# Fitting a nanobody to a mixed surface on PilL

A protein surface that mixes hydrocarbon side chains with charges and exposed backbone poses an awkward chemical problem. A binder has to cover the oily parts while compensating any polar group that it strips of water. That was the problem here, on the bacterial integrating conjugative element protein PilL, of the PFGI-1 class. All structures and binding outcomes were predicted by a model, and none was measured in an assay.

The target sequence was: MRNMLSKALCALLLIPAMSFAQDLSTPKPYIIDPLALYARTVYPEDVTTVGEAIRYLLEPTGYQLVTAYPAPSDAISLVNQRIPPIAKVHRTMPVIDAVQLLIGLDNWVVIDRNHKLISVSEKKS

The starting nanobody was: QLQLVESGGGLVQAGGSMRLSCAASRNVEYLIVGWHRQAPGKQRELVAKIWIGHTSYADSVKGRFTISRDNTKNTVYLQMNSLKVEDTAVYYCAARLTGIADDYWGQGTQVTVSS

The two are predicted to dock like this:
């Protein structure tokens, strides 16, 4: 019985080391930014507003467009605008930059990377 | 995350030409990139801006300066023609990364126009 316990304790020590090695094999997403991945700026016909286009672009990224508090107070007016002509030209570009294209050069993309939230604002914050 | 290095400045006589370069550490194709300048005792002013296929210029340089981009070199240029003494300044490159509140700035390059 004491020899079986000693062998079992050695096996238990090896199991924690194997578990630690598996933790070290877990991918570290140091180079993967979902917003930096390329997307096509081609929207379905039923997507007609800036907000709808942003949500369409964000769908595969895990990010959500937020327009209510605590989002910037002017986000609602920006996202309810029609898709501007500059954004209707078909391009392949990073998702985050396609969002900038939808709101125009005078407006700002606001990102909360911890909660995977995106909003937009007329004011530089 | 983004480094900008200006080059091409120096001394030039009035009426001359000069090209400034802004080398970026990453692709700038979809970024809002501008050239700014600051003369001694004056506030920094926007000179030219490029975004996608759009360009804009300060009135004081329209027709004399041209901003352009080479995406294969991650470089933005400012071609300055018909230079005047009042163009003497430190020229800065700046870029806006989407989602970042503050612009990224180069350290600047001196342009001196002598009469």

Residues are numbered sequentially along each chain, not by an antibody scheme. A script chose the changes, and each design was compared with the best so far, the template. At the outset, the binder's CDR1 lay against target residues 92 to 97, CDR2 reached Ile86 and Leu105, and CDR3 ran alongside Trp108 and Val109.

## p.Ile52Leu

We begin in CDR2, where Ile52, which only grazed target Arg91 and Leu101, became leucine. Predicted binding was greatly reduced. The model could no longer place the nanobody with confidence, a result that such faint contacts did not explain.

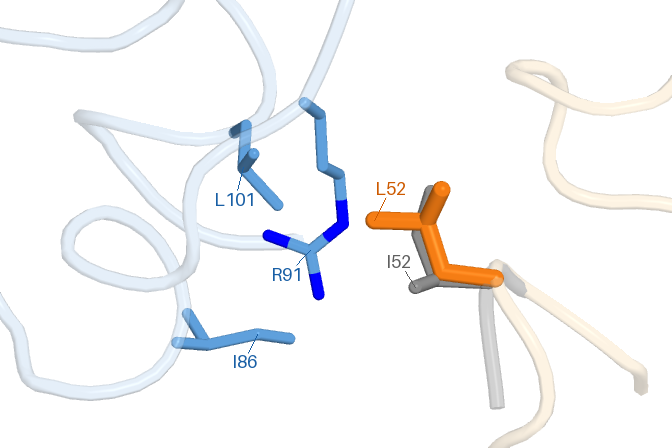
The change p.Ile52Leu is overlaid on the template's pose, with the old side chain gray, the new one orange, and target Ile86, Arg91 and Leu101 blue. Only one of the repeated predictions is pictured each time, with dashes for its possible hydrogen bonds; the text counts only contacts that most of the models share.

## p.Gly99Phe

In CDR3, Gly99 brushed target Val109 and Ile111, and phenylalanine took its place. By the model, this design was far less likely to bind. No reliable complex emerged. The loop may have needed glycine's small size, or a backbone conformation that other residues adopt poorly.

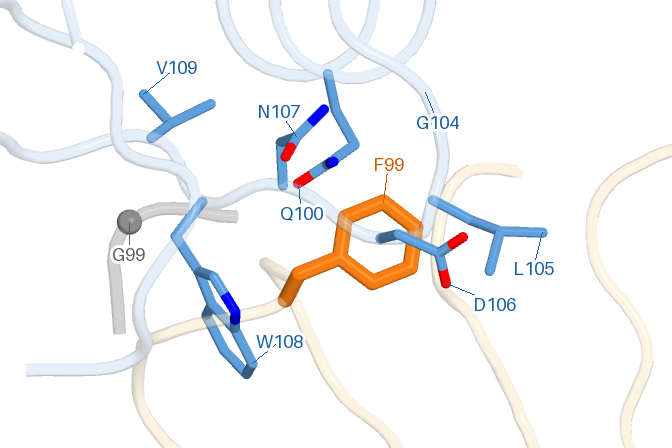
Here p.Gly99Phe is set onto the template's pose, near target Gln100 and residues Gly104 to Val109.

## p.Gly53Asp/p.Thr98Ser

Gly53 of CDR2, with no consistent target contact, became aspartate. Thr98 of CDR3, which rested on target Ile96 and Val109 and hydrogen-bonded to Asp97, became serine. The pair was predicted to be beneficial, and this design became the template.

Ser98 kept the hydrogen bond and lay against target Ile96, Asp97 and Gln100, while Asp53 just reached target Arg91. Binder Ala101 lost its backbone hydrogen bond to target Lys124. Shedding a methyl group may have seated the loop better on the helix, or the new carboxylate may have attracted the arginine; neither change was tested alone.

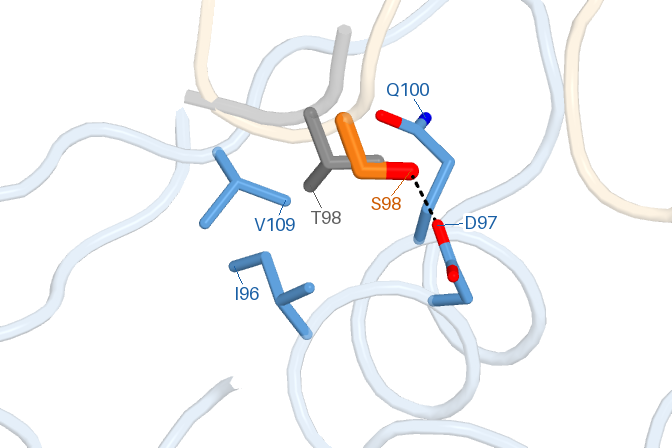
The change p.Thr98Ser is shown with target Ile96, Asp97, Gln100 and Val109.

## p.Asp53Ile/p.Ser98Phe

The same positions then turned hydrophobic. Isoleucine replaced Asp53, at the fringe of target Arg91, and phenylalanine replaced Ser98, the partner of target Asp97. The design was far inferior by the score, and its placement was uncertain. A ring in the serine's niche was a plausible cause, although losing the aspartate could also have mattered.

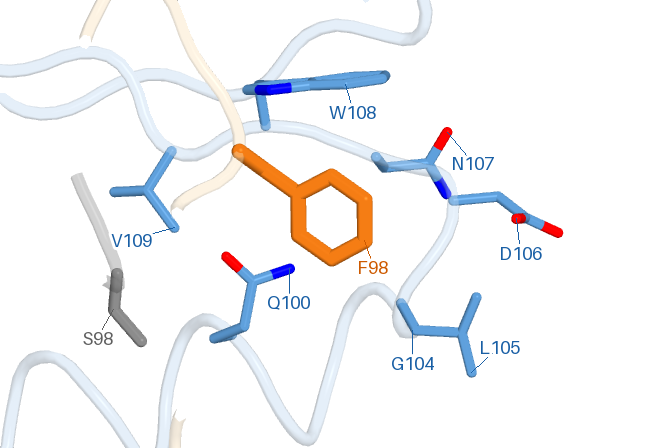
An overlay on the template's pose shows p.Ser98Phe with target Gln100 and residues Gly104 to Val109.

## p.Ser98Tyr

This time Ser98, nestled against target Ile96, Asp97 and Gln100, was changed alone, to tyrosine. Predicted affinity was much lower. The model found no dependable arrangement. Tyrosine also carries a hydroxyl, but at the end of a bulky ring, which probably could neither fit nor reproduce serine's bond to target Asp97.

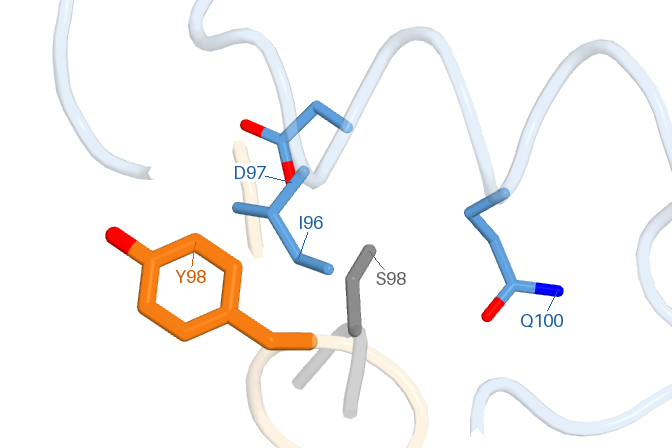
Target Ile96, Asp97 and Gln100 are drawn around p.Ser98Tyr.

## p.His54Trp

His54 in CDR2 leaned on target Ile86 and was enlarged to tryptophan. This was predicted to be strongly deleterious. Trp54 still met Ile86, but binder Trp51 lost its own contact with that residue, and binder Arg96 lost a hydrogen bond to target Gln100. The larger ring perhaps unsettled its neighbors without reaching any new surface.

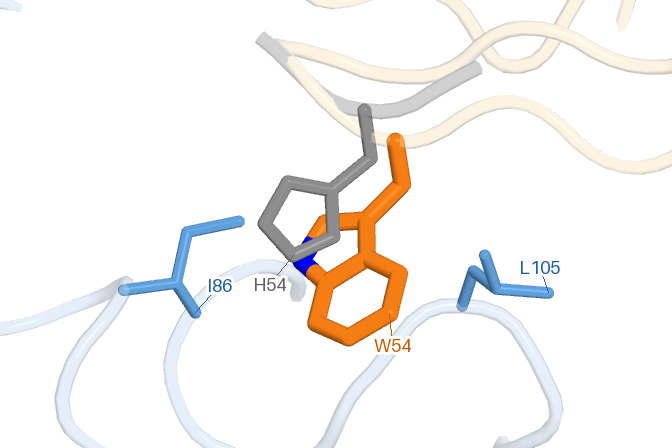
The change p.His54Trp appears beside target Ile86 and Leu105.

## p.Gly99Tyr/p.Asp102Lys

Gly99, in light contact with target Ile96, Gln100, Val109 and Ile111, became tyrosine. Further along CDR3, Asp102, which skimmed target Lys124, became lysine. Predicted binding was sharply reduced, and no trustworthy complex formed. The tyrosine may have crowded the loop, and the charge reversal may have added repulsion from Lys124.

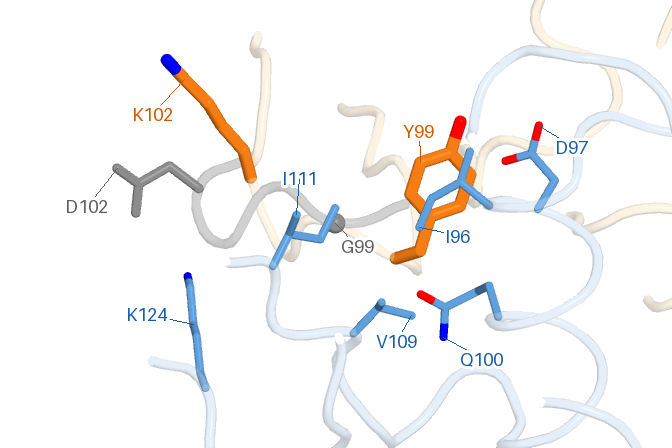
Both changes of p.Gly99Tyr/p.Asp102Lys are laid onto the template's pose, with target residues including Ile96, Val109, Ile111 and Lys124.

## p.Asp102Glu

Asp102, at the edge of target Lys124, was next lengthened to glutamate. The change was predicted to be about neutral, and the template stayed. Glu102 touched the lysine just as lightly, although binder Ala101 regained its backbone hydrogen bond to it. With the charge preserved, length seemed to matter little.

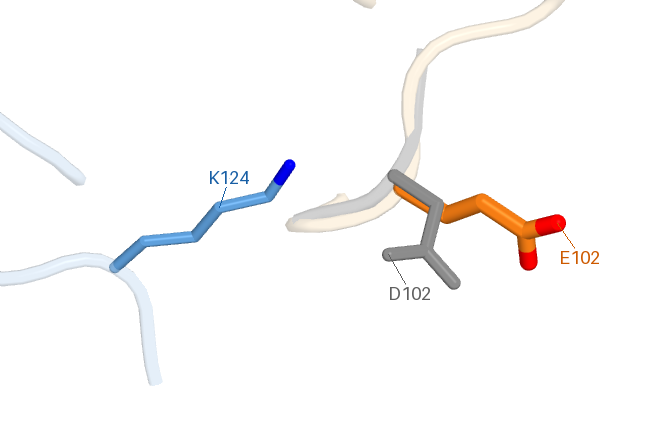
The change p.Asp102Glu is shown next to target Lys124.

## p.Trp51Phe/p.Ser98Pro

Trp51 of CDR2, spread across target Ile86, Gln100, Leu101, Gly104 and Leu105, became phenylalanine. Ser98, bonded to target Asp97, became proline. The model rated this design much less likely to bind.

Phe51 met target Asp97, Gln100, Leu101 and Leu105, while Pro98 touched Asp97 and Gln100 without a hydrogen bond. Among other shifts, binder Ile32 moved from target Leu105 to Gln100, binder Lys49 reached Leu105, and binder Ile52 left target Ile86. Losing the serine hydroxyl and stiffening CDR3 could have been costly, but the smaller ring's share was unknown.

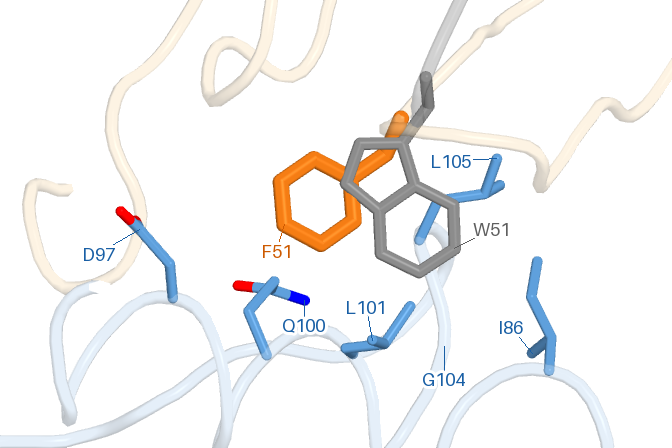
The change p.Trp51Phe is drawn among target Ile86, Asp97, Gln100, Leu101, Gly104 and Leu105.

## p.Ala101Tyr

The binder's Ala101, in CDR3, sat against target Lys124 and was exchanged for tyrosine. By the score, the result was markedly inferior. The ring lay on target Trp108 instead, while binder Arg96 lost its bond to target Gln100 and came close to target Lys123. The added bulk may have rearranged the loop, bringing like charges together.

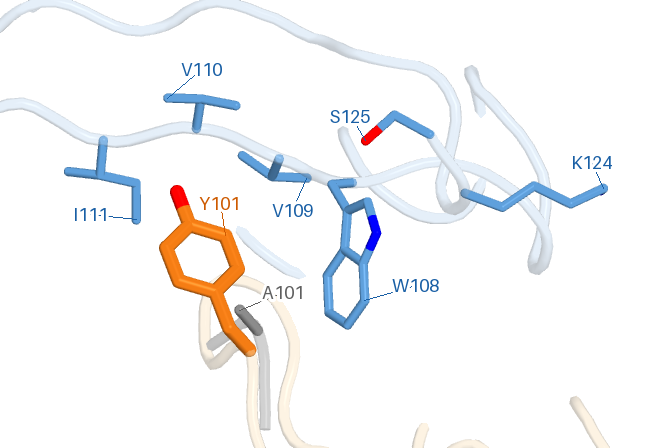
Target residues Trp108 to Ile111, Lys124 and Ser125 accompany p.Ala101Tyr.

## p.Gly99Pro/p.Ala101Asp

Proline replaced Gly99, lightly set against the target's helix and strand, and aspartate replaced Ala101, beside target Lys124. Together they were predicted to be highly deleterious. The nanobody had no well-defined position. Proline's constrained backbone may have distorted CDR3, though the aspartate's effect could not be separated.

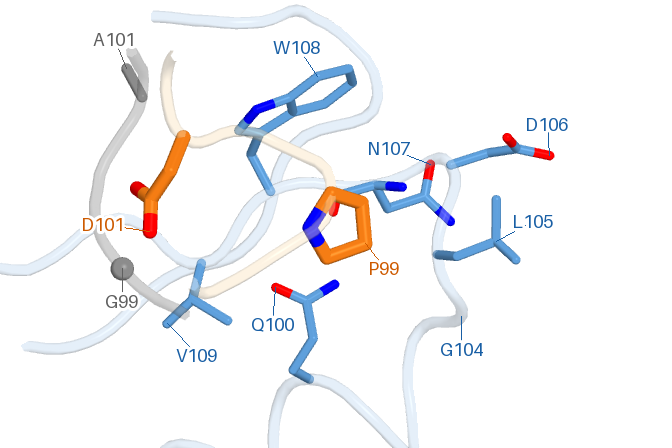
The template's pose carries p.Gly99Pro/p.Ala101Asp, with target Gln100 and residues Gly104 to Val109 drawn.

## p.Ser56Lys

Ser56 in CDR2 had no lasting contact with the target, and it became lysine. Predicted binding was improved, making this design the template, with Asp53 and Ser98 retained.

Lys56 lay along target Leu105 and formed a salt bridge with Asp106. Lysine seemed well suited to this target loop, offering a hydrocarbon stem to the leucine and a positive tip to the aspartate. Binder Arg96 lost its bond to target Gln100 here too, so that loss alone was unlikely to explain the earlier setbacks.

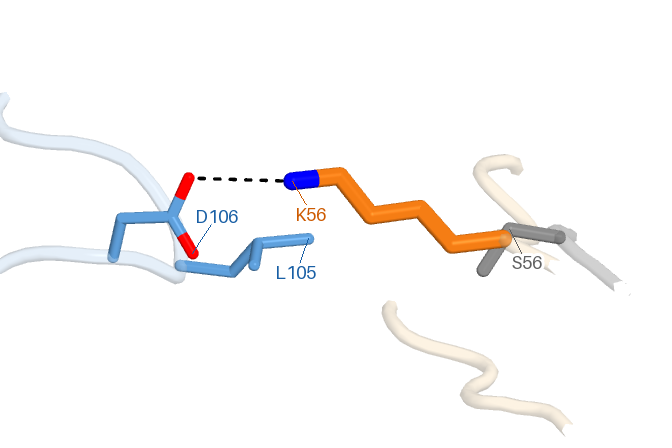
The change p.Ser56Lys is shown with target Leu105 and Asp106.

## p.Tyr30Asp/p.Ser98Ile

Now we turn to CDR1. Tyr30 covered target Met93, Pro94 and Asp97 and hydrogen-bonded to the backbone of Thr92. It became aspartate, while Ser98, also on target Asp97, became isoleucine. Predicted affinity was far lower, with no credible docking. Both changes could have been unfavorable near Asp97, one bringing a like charge and the other removing a hydrogen-bond partner.

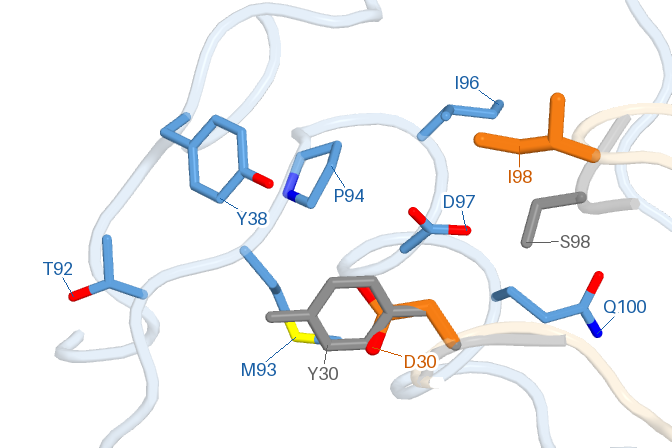
An overlay of p.Tyr30Asp/p.Ser98Ile on the template's pose includes target Thr92, Met93, Pro94, Ile96 and Asp97.

## p.Tyr30Val

Tyr30 alone, lying over target Met93 and Pro94, was changed to valine. The nanobody became much less likely to bind, by the model. It could not be positioned reliably. Valine is hydrophobic, but was presumably too short to cover the surface beneath the ring.

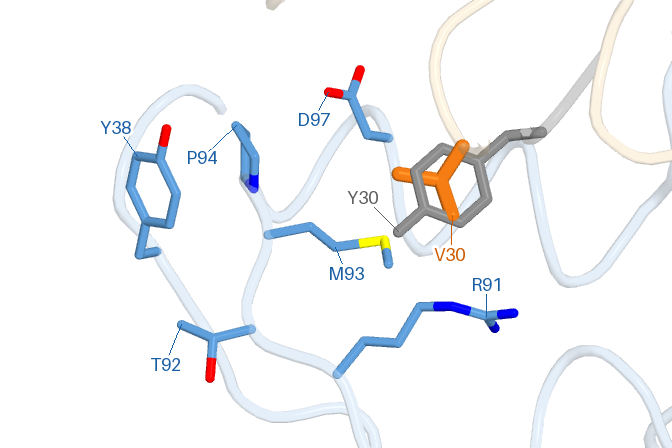
The change p.Tyr30Val appears with target Tyr38, residues Arg91 to Pro94, and Asp97.

## p.Arg96Ile/p.Gly99Arg

Binder Arg96, in CDR3, hydrogen-bonded to the backbone of target Leu105 and Asn107 and rested on Trp108. It became isoleucine, while Gly99, near target Val109 and Ile111, became arginine. This combination was predicted to be severely deleterious. No convincing complex remained. Isoleucine could not supply those side-chain hydrogen bonds, and an arginine at the glycine's position may have added crowding.

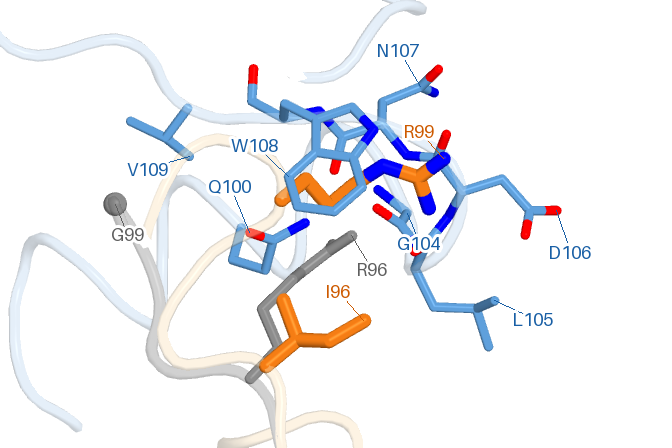
Here p.Arg96Ile/p.Gly99Arg is placed on the template's pose, beside target Gln100 and residues Gly104 to Val109.

## p.Tyr30Ile

Isoleucine was then tried in place of Tyr30, over target Met93, Pro94 and Asp97. The design was greatly inferior by the score, and the model settled on no firm placement. As with valine, a branched aliphatic group seemed a poor substitute for a flat ring.

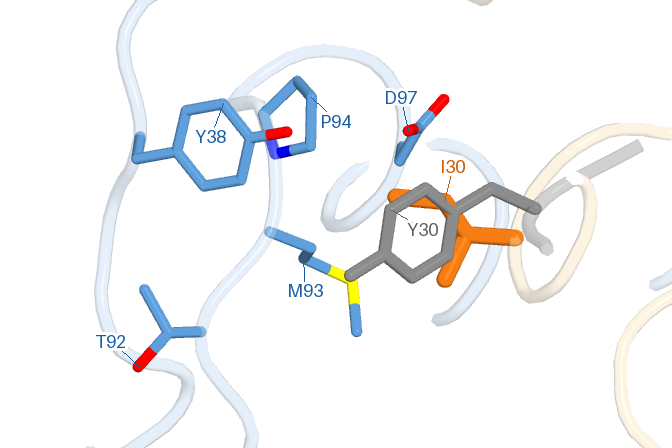
Target Tyr38, Thr92, Met93, Pro94 and Asp97 frame p.Tyr30Ile.

## p.Arg96Val

Binder Arg96, which held the target's loop backbone and lay against Trp108, was changed alone to valine. Predicted binding was heavily reduced. Val96 made no persistent target contact, binder Lys56 lost its salt bridge to target Asp106, and binder Ala101 left target Lys124. The arginine's long reach and polar tip apparently helped to hold the surrounding interface in place.

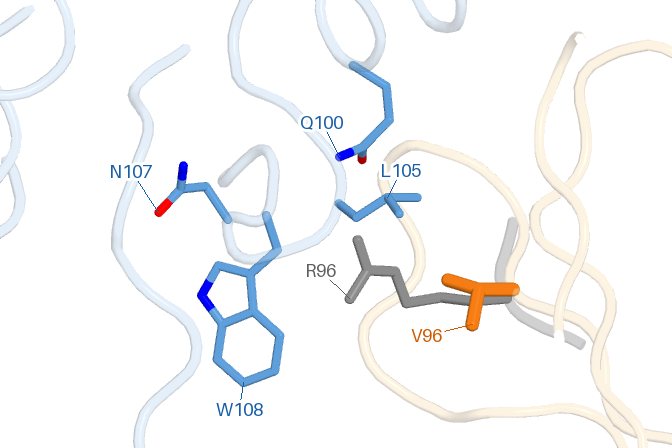
The change p.Arg96Val is drawn with target Gln100, Leu105, Asn107 and Trp108.

## p.Tyr30Phe/p.Trp51Leu

Tyr30, bonded to the backbone of target Thr92, became phenylalanine. Trp51, spanning target Ile86, Gln100, Leu101, Gly104 and Leu105, became leucine. Predicted affinity was higher, and both changes were kept.

Phe30 gave up the hydrogen bond but still covered target Met93, Pro94 and Asp97, suggesting that the ring mattered more than the hydroxyl. Leu51 retained target Leu101, Gly104 and Leu105. Binder Lys49 now lay against target Leu105, bonded to its backbone and formed a salt bridge with Asp106. In exchange, binder Arg96 lost its bond to target Leu105, and binder Ser98 and Ala101 no longer pressed on target Gln100 and Lys124, respectively. The smaller leucine may have let Lys49 approach, but neither change was isolated.

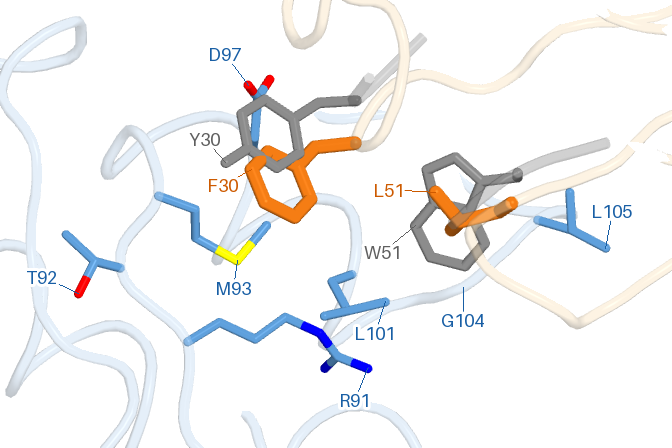
The changes p.Tyr30Phe/p.Trp51Leu are shown with target residues including Thr92, Met93, Asp97, Leu101 and Leu105.

## What the predictions favored

That last design was the best overall, far superior to the start by the score, and its interface was modelled with confidence. It carried p.Tyr30Phe/p.Trp51Leu/p.Gly53Asp/p.Ser56Lys/p.Thr98Ser.

Its sequence was: QLQLVESGGGLVQAGGSMRLSCAASRNVEFLIVGWHRQAPGKQRELVAKILIDHTKYADSVKGRFTISRDNTKNTVYLQMNSLKVEDTAVYYCAARLSGIADDYWGQGTQVTVSS

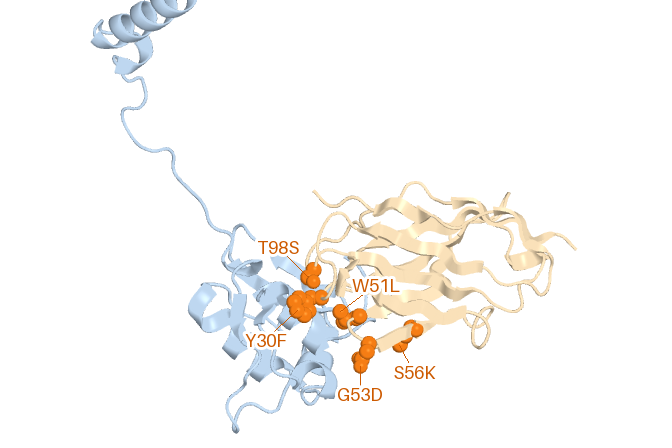
The whole complex shows the target in pale blue and the binder in pale orange, with side chains that differ from the start as orange spheres.

In CDR1, the predictions favored an aromatic ring at position 30, over target Met93 and Pro94. In the middle of the interface, binder Ile32 and Leu51 gave target Leu105 hydrophobic cover, while binder Ile52 and His54 met target Ile86. Lysines at binder positions 49 and 56 complemented target Asp106. In CDR3, the model favored arginine at 96 for the target's Asn107 backbone and Trp108, a small hydroxyl-bearing residue at 98 for target Asp97, glycine at 99 and alanine at 101.

Single changes argued against branched aliphatic residues at binder positions 30 and 96, leucine at 52, and larger aromatic groups at 54, 98, 99 and 101. Overall, the predictions favored keeping CDR3 compact and matching the target's acidic loop residue with positive charge, while avoiding extra bulk where the surfaces already met.